The surface this nanobody covers on a minor capsid protein from Bacillaceae is mostly strand, edged by loops, with aromatic and aliphatic side chains lying among polar ones. The binder meets it with all three CDRs and part of its framework.

The target: MDFLDRMMDYIEANVSLYKPMRVGILGDGDSIAIRPTPGTPPDGYLAGGRLRNYPFQILTQHSNAGVAYQTLETITKAIDGLENRAIVSSDGSFVFVKCEVYTTPNFVEVTSQGHHVYTAIYQAELLIEKEV

The starting nanobody: QVQLQESGGGLVQPGGSLRLSCAASGSTSGIIIMGWYRQVPGKERELVATINNEGKTIFADSARGRFTISRGNAKNTVYLQMNNLKPEDTAVYYCWSFEASISGDQTWGQGTQVTVSS

Modelled complex:
């Protein structure tokens, strides 16, 4: 199911970023990552019928704390409240219902290399038509 | 480490109510979301409801309108009020928490049985 790749495409098309986003983990130095919240099943959690709750997380890492925070705020503003098929699967594996910020941008840590890390958590609702 | 302990499960008639409680202990300061999932043996685990530190809630369609979720004053406890219970609500109910960190992880309780039968 290609939801994170399509969400990443949407963000990169609508937000000016200091680095291309990565799916998975943060890289060294300045970096931005998008991933399912750790431990989330590949198709999210069953939420009734074919509806799936898909929690996901974006992390920003930058040597300047203000840049890390503001980038995440800008991403959040761009994707909070998306609905009505705003994110379109390339292979029909999901239908996008909505996305909302669940935990607003917050500080995580300063790395040993002096980079500031911020994160936000989002909840997506997806319809998944395939039962396997 | 976070540990979660559920209570309040049991047997109830259709149309009845139950209130589930979950207490978090250990290193709980990093918890930002708590909630409930349920599972029938042989089926995948299903979302019921979650609540974040600001009181924002998410409900599965099957729970919306019948169930409410809240946190205790110390925010280490989450409650699930289940009203108008139906036989299809019979399941093991698991407390769940999520911690904000780079490695971010979920913690699951041991589960409490809810049985709805006449």
């Amino acid at each position: 199911m290609d939801f994170l790749d399509r969400m990443m495409d949407y963000i990169e098309a609508n937000v000016s970023l200091y680095k291309p986003m990565r799916v998975g983990i943060l890289g060294d130095g300045d970096s931005i990552a998008i991933r399912p919240t750790p431990g989330t099943p590949p198709d999210g959690y069953l939420a009734g019928g074919r509806l799936r709750n898909y929690p996901f997380q974006i992390l920003t890492q930058h040597s300047n704390a203000g840049v890390a925070y503001q980038t995440l705020e800008t991403i959040t503003k761009a994707i909070d409240g998306l609905e009505n098929r705003a994110i379109v699967s390339s292979d029909g594996s999901f239908v996008f219902v909505k996305c909302e910020v669940y935990t607003t941008p917050n500080f995580v840590e300063v790395t040993s290399q002096g980079h500031h890390v911020y994160t936000a958590i989002y909840q997506a609702e997806l319809l998944i038509e395939k039962e396997v | 480490q976070v540990q979660l302990q559920e209570s309040g499960g049991g047997l109830v008639q259709p149309g009845g109510s139950l209130r589930l409680s979950c207490a978090a202990s250990g290193s709980t300061s990093g918890i930002i979301i708590m909630g409930w999932y349920r599972q029938v043996p042989g089926k995948e685990r299903e979302l019921v409801a979650t609540i974040n530190n600001e009181g924002k809630t998410i409900f599965a369609d099957s729970a919306r309108g019948r169930f409410t979720i809240s946190r205790g004053n110390a925010k280490n406890t989450v409650y699930l009020q289940m009203n108008n219970l139906k036989p299809e609500d019979t399941a093991v109910y698991y407390c769940w928490s999520f911690e904000a960190s780079i490695s971010g992880d979920q913690t699951w309780g041991q589960g409490t049985q809810v049985t709805v039968s006449s």

Numbering is sequential along each chain, not by an antibody scheme. Every structure and outcome here is a computer prediction, and none is measured. Each mutant is made from the best design so far, the baseline, and compared with it.

In the binder, I33 of CDR1 rests on target Y102 and I121, and I51 of CDR2 hydrogen-bonds through its backbone to Y102. Would you class I33R/I51V as affinity-enhancing, affinity-reducing or neutral? Affinity-reducing, by prediction, with no reliable docking. A charged arginine probably suits that hydrophobic spot poorly, though the valine may contribute.

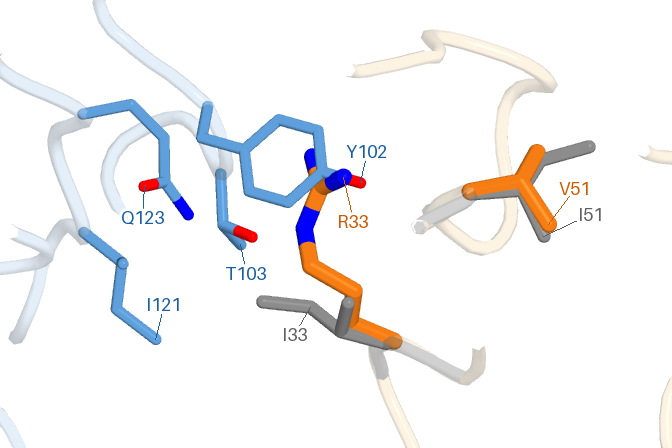
I33R/I51V laid onto the baseline pose near target Y102 and I121, with old side chains gray, new ones orange and target residues blue. Only one of the repeated predictions is pictured each time, with dashes for its possible hydrogen bonds; the text counts only contacts that most of the models share.

Binder I32 touches target T103. In CDR3, F98 lies against target T37, P38 and I121, and S103 grazes R35 and P38. Would you agree that I32F/F98A/S103I binds better? Disagree; it is predicted to bind worse, and its placement is uncertain. Alanine may leave a hollow where the ring sat, but no replacement is isolated.

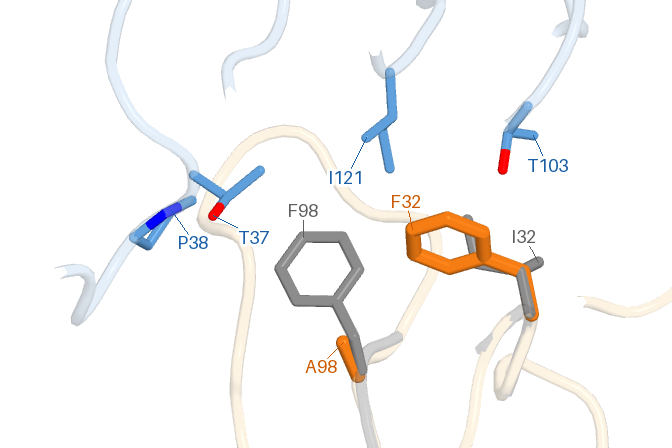
F98A and I32F laid onto the baseline pose, with target T37, P38, T103 and I121.

F98K/A100Y replaces that same ring, along with a CDR3 alanine that brushes target N106. Does it bind less well? Yes, the model says, and it offers no dependable complex. Lysine may bury a charge, or tyrosine may be too bulky.

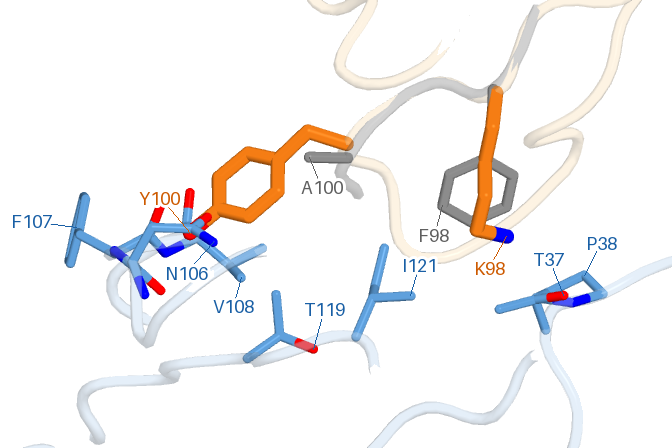
F98K/A100Y laid onto the baseline pose, with target T37, P38, N106 and I121.

I51F/E54L alters CDR2, where I51 has its backbone bond to target Y102 and E54 just reaches target T104. Does affinity rise, fall or hold? It is predicted to fall, with no convincing pose. A larger side chain at 51 could distort the backbone, or leucine could suit the polar threonine poorly.

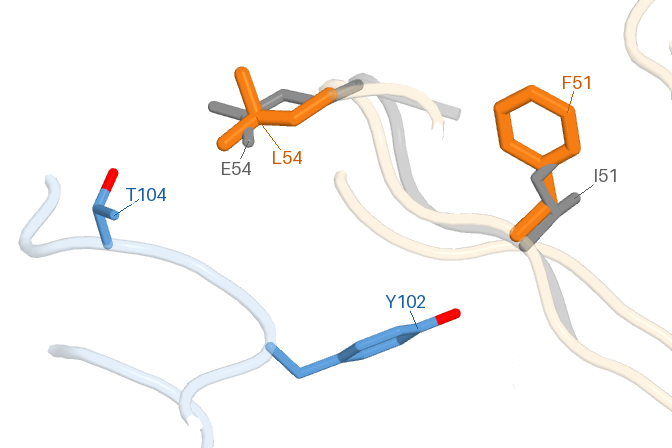
I51F/E54L beside target Y102 and T104.

Binder Q106, in CDR3, hydrogen-bonds to target Y45 and the backbone of P38, and touches G39. Suppose we claim that Q106Y binds better: do you agree? Agree; it is predicted to bind far better and becomes the baseline. The tyrosine lies against P38 and G39, while the hydrogen bonds go and binder I32 eases off target T103. Proline and glycine offer a fairly flat surface, which a ring probably covers better than a flexible polar chain.

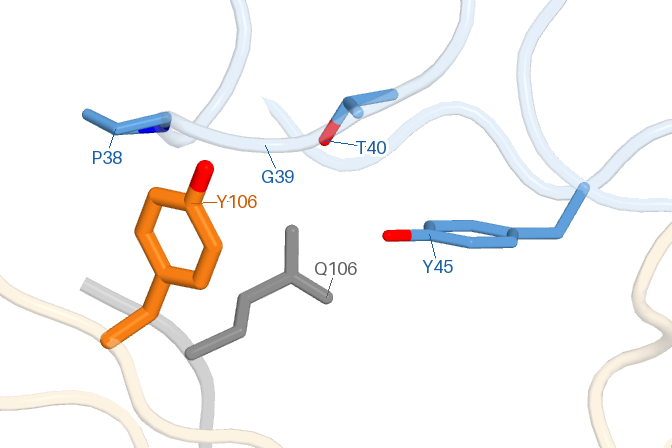
Q106Y with target P38, G39, T40 and Y45.

G30R/F98L/Y106E replaces that tyrosine, the F98 ring over target T37, P38 and I121, and a CDR1 glycine with no steady contact. Is binding weaker? Yes, far weaker in the prediction. R30 skims target V108 and E109, L98 keeps only T37, and E106 touches P38 and bonds to the G39 backbone. Framework contacts with target L46 also go. Losing the ring at 106 is a plausible cause, though the other replacements may share in it.

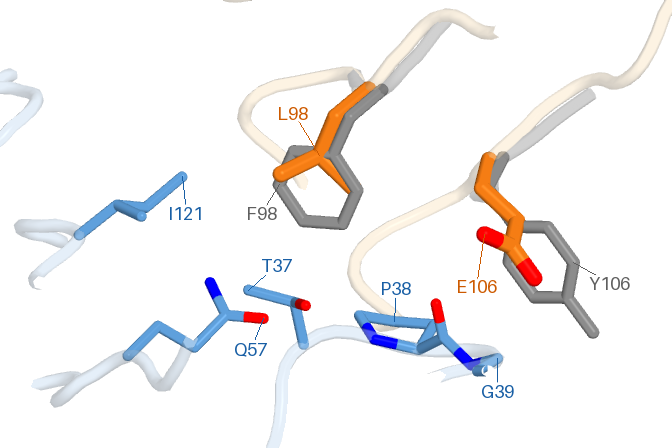
F98L and Y106E with target T37, P38, G39 and I121.

Binder I32 now only brushes target T103 and I121. How would you classify I32F alone? Affinity-reducing, as computed. Yet the phenylalanine settles against target T103, N106, T119 and I121. The contacts do not explain the loss, so a broader footprint is no guarantee.

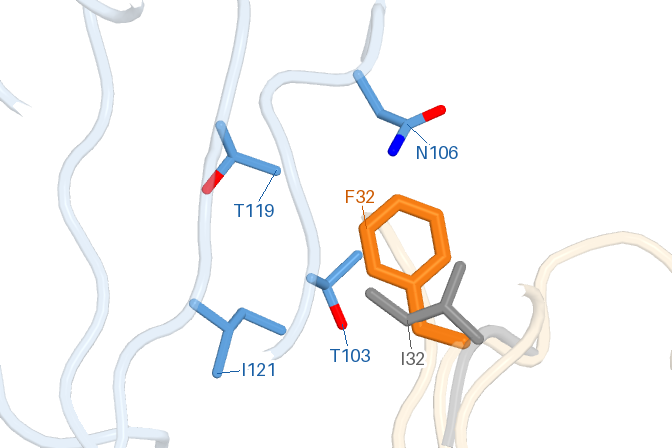
I32F among target T103, N106, T119 and I121.

Binder T57, in CDR2, has no lasting target contact. Is T57P the better binder? No, it is expected to bind worse. The proline grazes target Y102, and binder I32 gains contact with target I121. Proline restricts the backbone and lacks an amide hydrogen, which may disturb the neighbors that hold Y102.

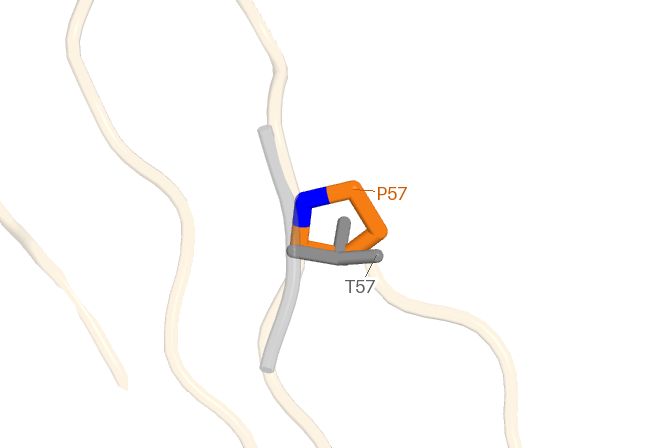
T57P, with no target residue near enough to draw.

Binder N52 touches target Y102 and hydrogen-bonds with it, I33 rests on Y102 and I121, and S103 skims R35 and P38. Does I33K/N52Y/S103Y bind less well? Yes, far less well by prediction, with no trustworthy arrangement. A charge at 33 and a bulky ring at 52 could each upset the fit around Y102.

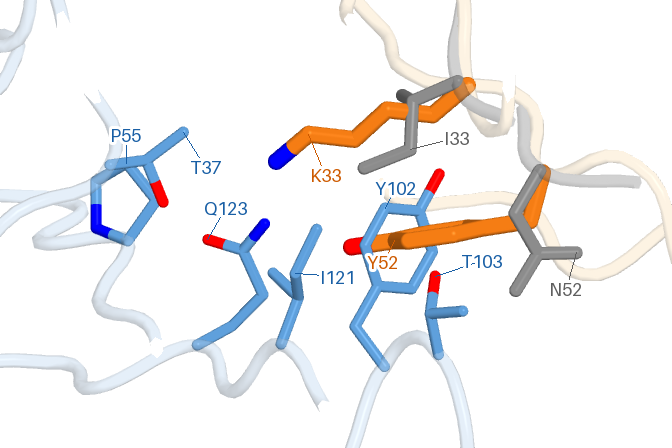
N52Y and I33K laid onto the baseline pose, with target Y102, T103 and I121.

In this baseline, binder E54 hydrogen-bonds to target T104. Is E54F enhancing, reducing or neutral? Strongly affinity-reducing, in the model, which cannot place it with confidence. Phenylalanine cannot make that side-chain bond, and neither could the earlier leucine, so the position probably needs a polar group.

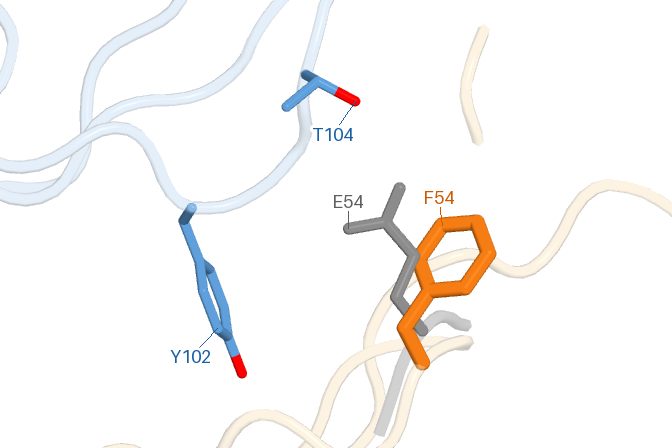
E54F near target Y102 and T104.

Binder I58, in CDR2, sits against target Y102 and Q123, while S103 lightly meets R35 and P38. Would you accept that I58L/S103E binds better? Yes, predicted binding improves, and both replacements carry forward. Each keeps the same partners, and framework R45 gains a backbone bond to target L46. Leucine may fit more comfortably, or glutamate may benefit from the positive R35; we cannot separate them.

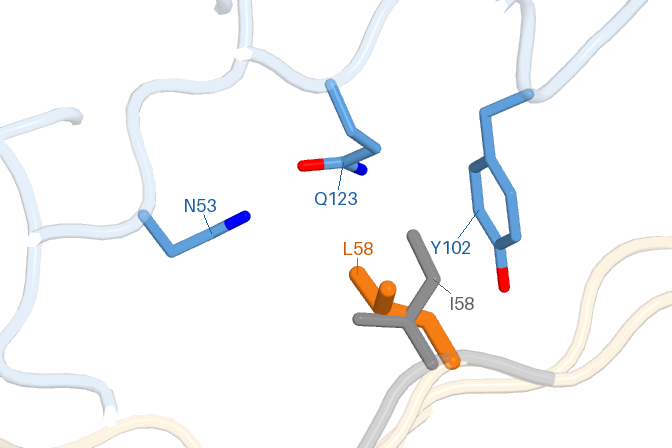
I58L with target N53, Y102 and Q123.

Binder I32 still only grazes target T103 and I121. Does I32F bind less well than this new baseline? Yes, the prediction is again weaker. The ring reaches target T103, N106, T119 and I121, and binder W96 meets target T37, but binder L47, A60 and D61 lose their hold on target L46 and A47. Perhaps fitting the ring shifts the whole nanobody.

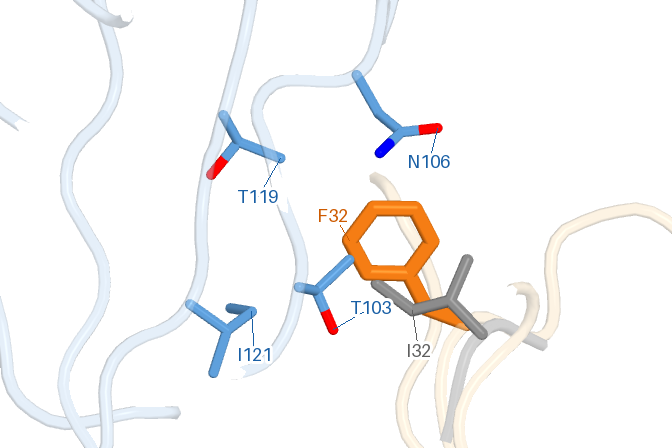
I32F with target T103, N106, T119 and I121.

Binder A100 sits at the fringe of target N106 and V108. Which class does A100S belong in? Affinity-enhancing, by prediction, so the serine joins the baseline. It lightly touches target N106, F107 and V108, while binder I33 leaves target I121 and binder E44 loses a salt bridge to target K130. These contacts give no clear reason for the gain.

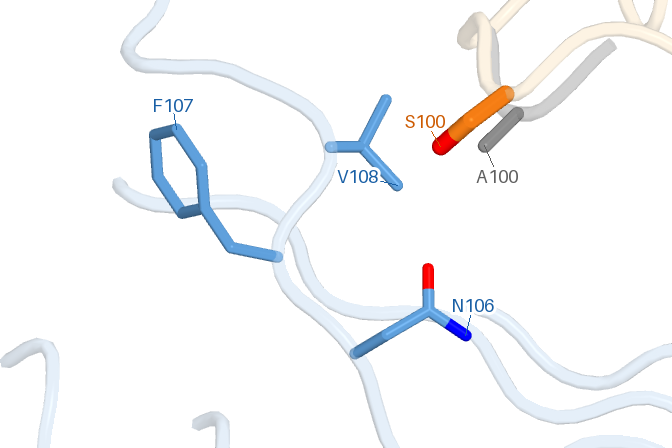
A100S beside target N106, F107 and V108.

I32F/F98L/S100L replaces that serine, an I32 that just reaches target I121, and the F98 lying on target T37, P38 and I121. Would you agree that it binds better? Agree; it is predicted to, and it becomes the baseline. F32 covers target T103, N106, T119 and I121, L98 touches P38, and L100 meets V108. Binder N53 gains a hydrogen bond to target N106 and W96 reaches T37, although some framework contacts go.

Since I32F alone was unfavorable twice, context seems to matter. Rings at 32 and 98 both reach target I121, so leucine at 98 may make room while keeping packing that alanine could not. The leucine at 100 could also account for the gain.

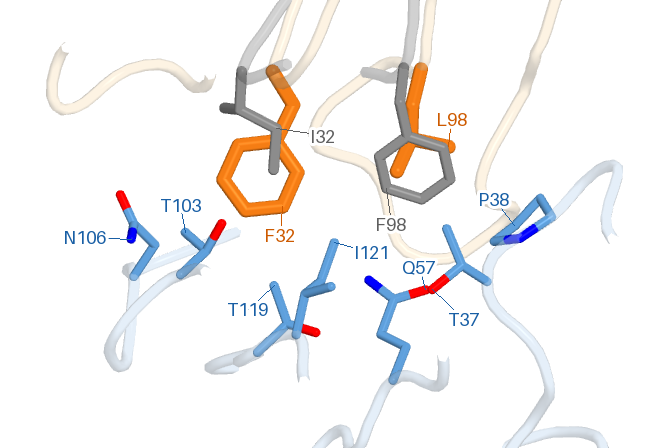
F98L and I32F with target T37, P38, T103, N106, T119 and I121.

Binder I33 and L58 both lean on target Y102, and L58 also on Q123. Does I33T/L58V bind less well? Yes, the computed loss is large, and no credible pose emerges. Both side chains shrink and one turns polar, probably leaving the tyrosine poorly covered.

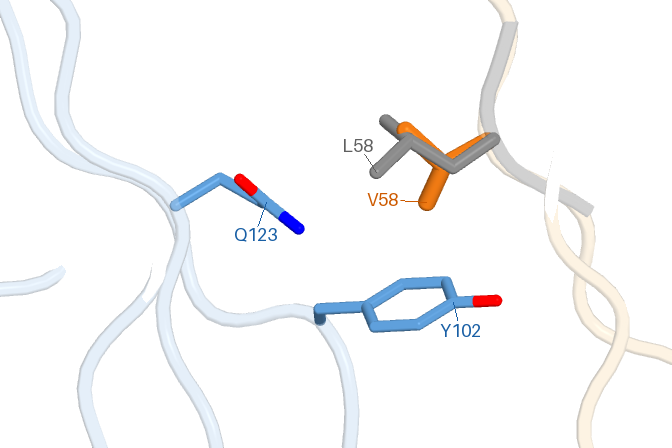
L58V laid onto the baseline pose, with target Y102 and Q123.

Binder I102, in CDR3, bonds through its backbone to target R35 and lies against E109 and V117. Does I102S enhance affinity, reduce it or leave it alone? The prediction is a large reduction. Serine keeps the backbone bond and adds a hydrogen bond to E109, but the V117 contact goes, as do those of binder F32 with target T119 and binder N53 with target N106. The new bond apparently cannot repay the lost hydrophobic packing.

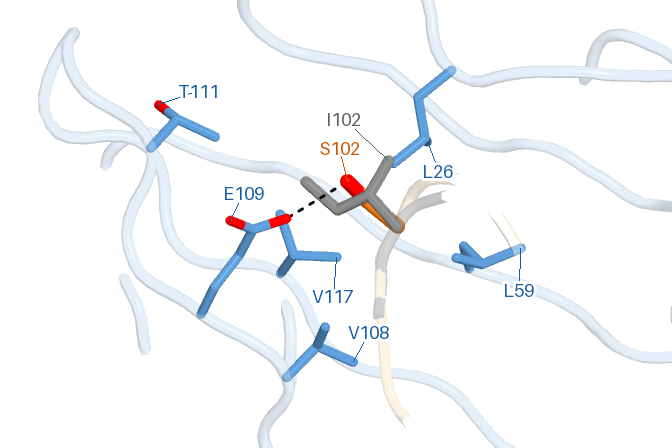
I102S among target L26, L59, V108, E109, T111 and V117.

The best design overall carries I32F/I58L/F98L/A100L/S103E/Q106Y. It is predicted to bind far better than the start, with a confidently modelled interface.

Its sequence: QVQLQESGGGLVQPGGSLRLSCAASGSTSGIFIMGWYRQVPGKERELVATINNEGKTLFADSARGRFTISRGNAKNTVYLQMNNLKPEDTAVYYCWSLELSIEGDYTWGQGTQVTVSS

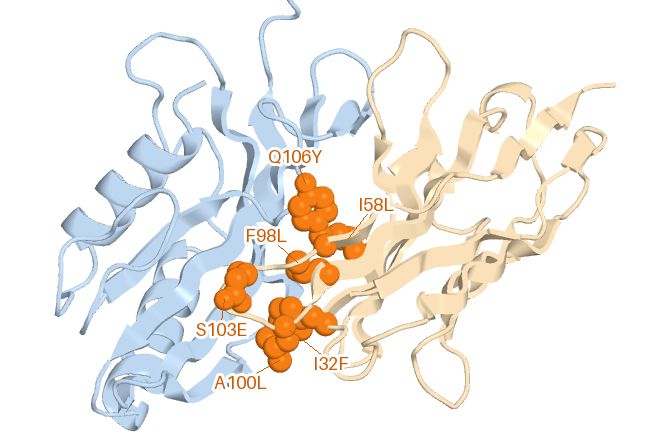
The final complex, with the target pale blue, the binder pale orange and side chains that differ from the start as orange spheres.

So what does this target want? The predictions favor enclosing its Y102 with sizeable aliphatic side chains at binder 33 and 58, supported by hydrogen bonds from T50, I51, N52 and K56. They favor a polar residue at binder 54 for target T104, an aromatic ring at 106 over target P38 and G39, and a hydrophobic side chain at 102 against target V117. The framework adds contacts with target Y45 and L46 and a salt bridge to R52. Phenylalanine at binder 32 is favored only in company with leucines at 98 and 100, and glutamate at 103 is supported only alongside L58, with a like charge, target E109, close by.

The predictions argue against proline at binder 57, phenylalanine at 54 and serine at 102. Less certainly, since these came in combinations, they discourage positive charges at 33 or 98 and changes to I51 or N52. Above all, they favor judging replacements in context, because an added contact or hydrogen bond can cost more than it brings.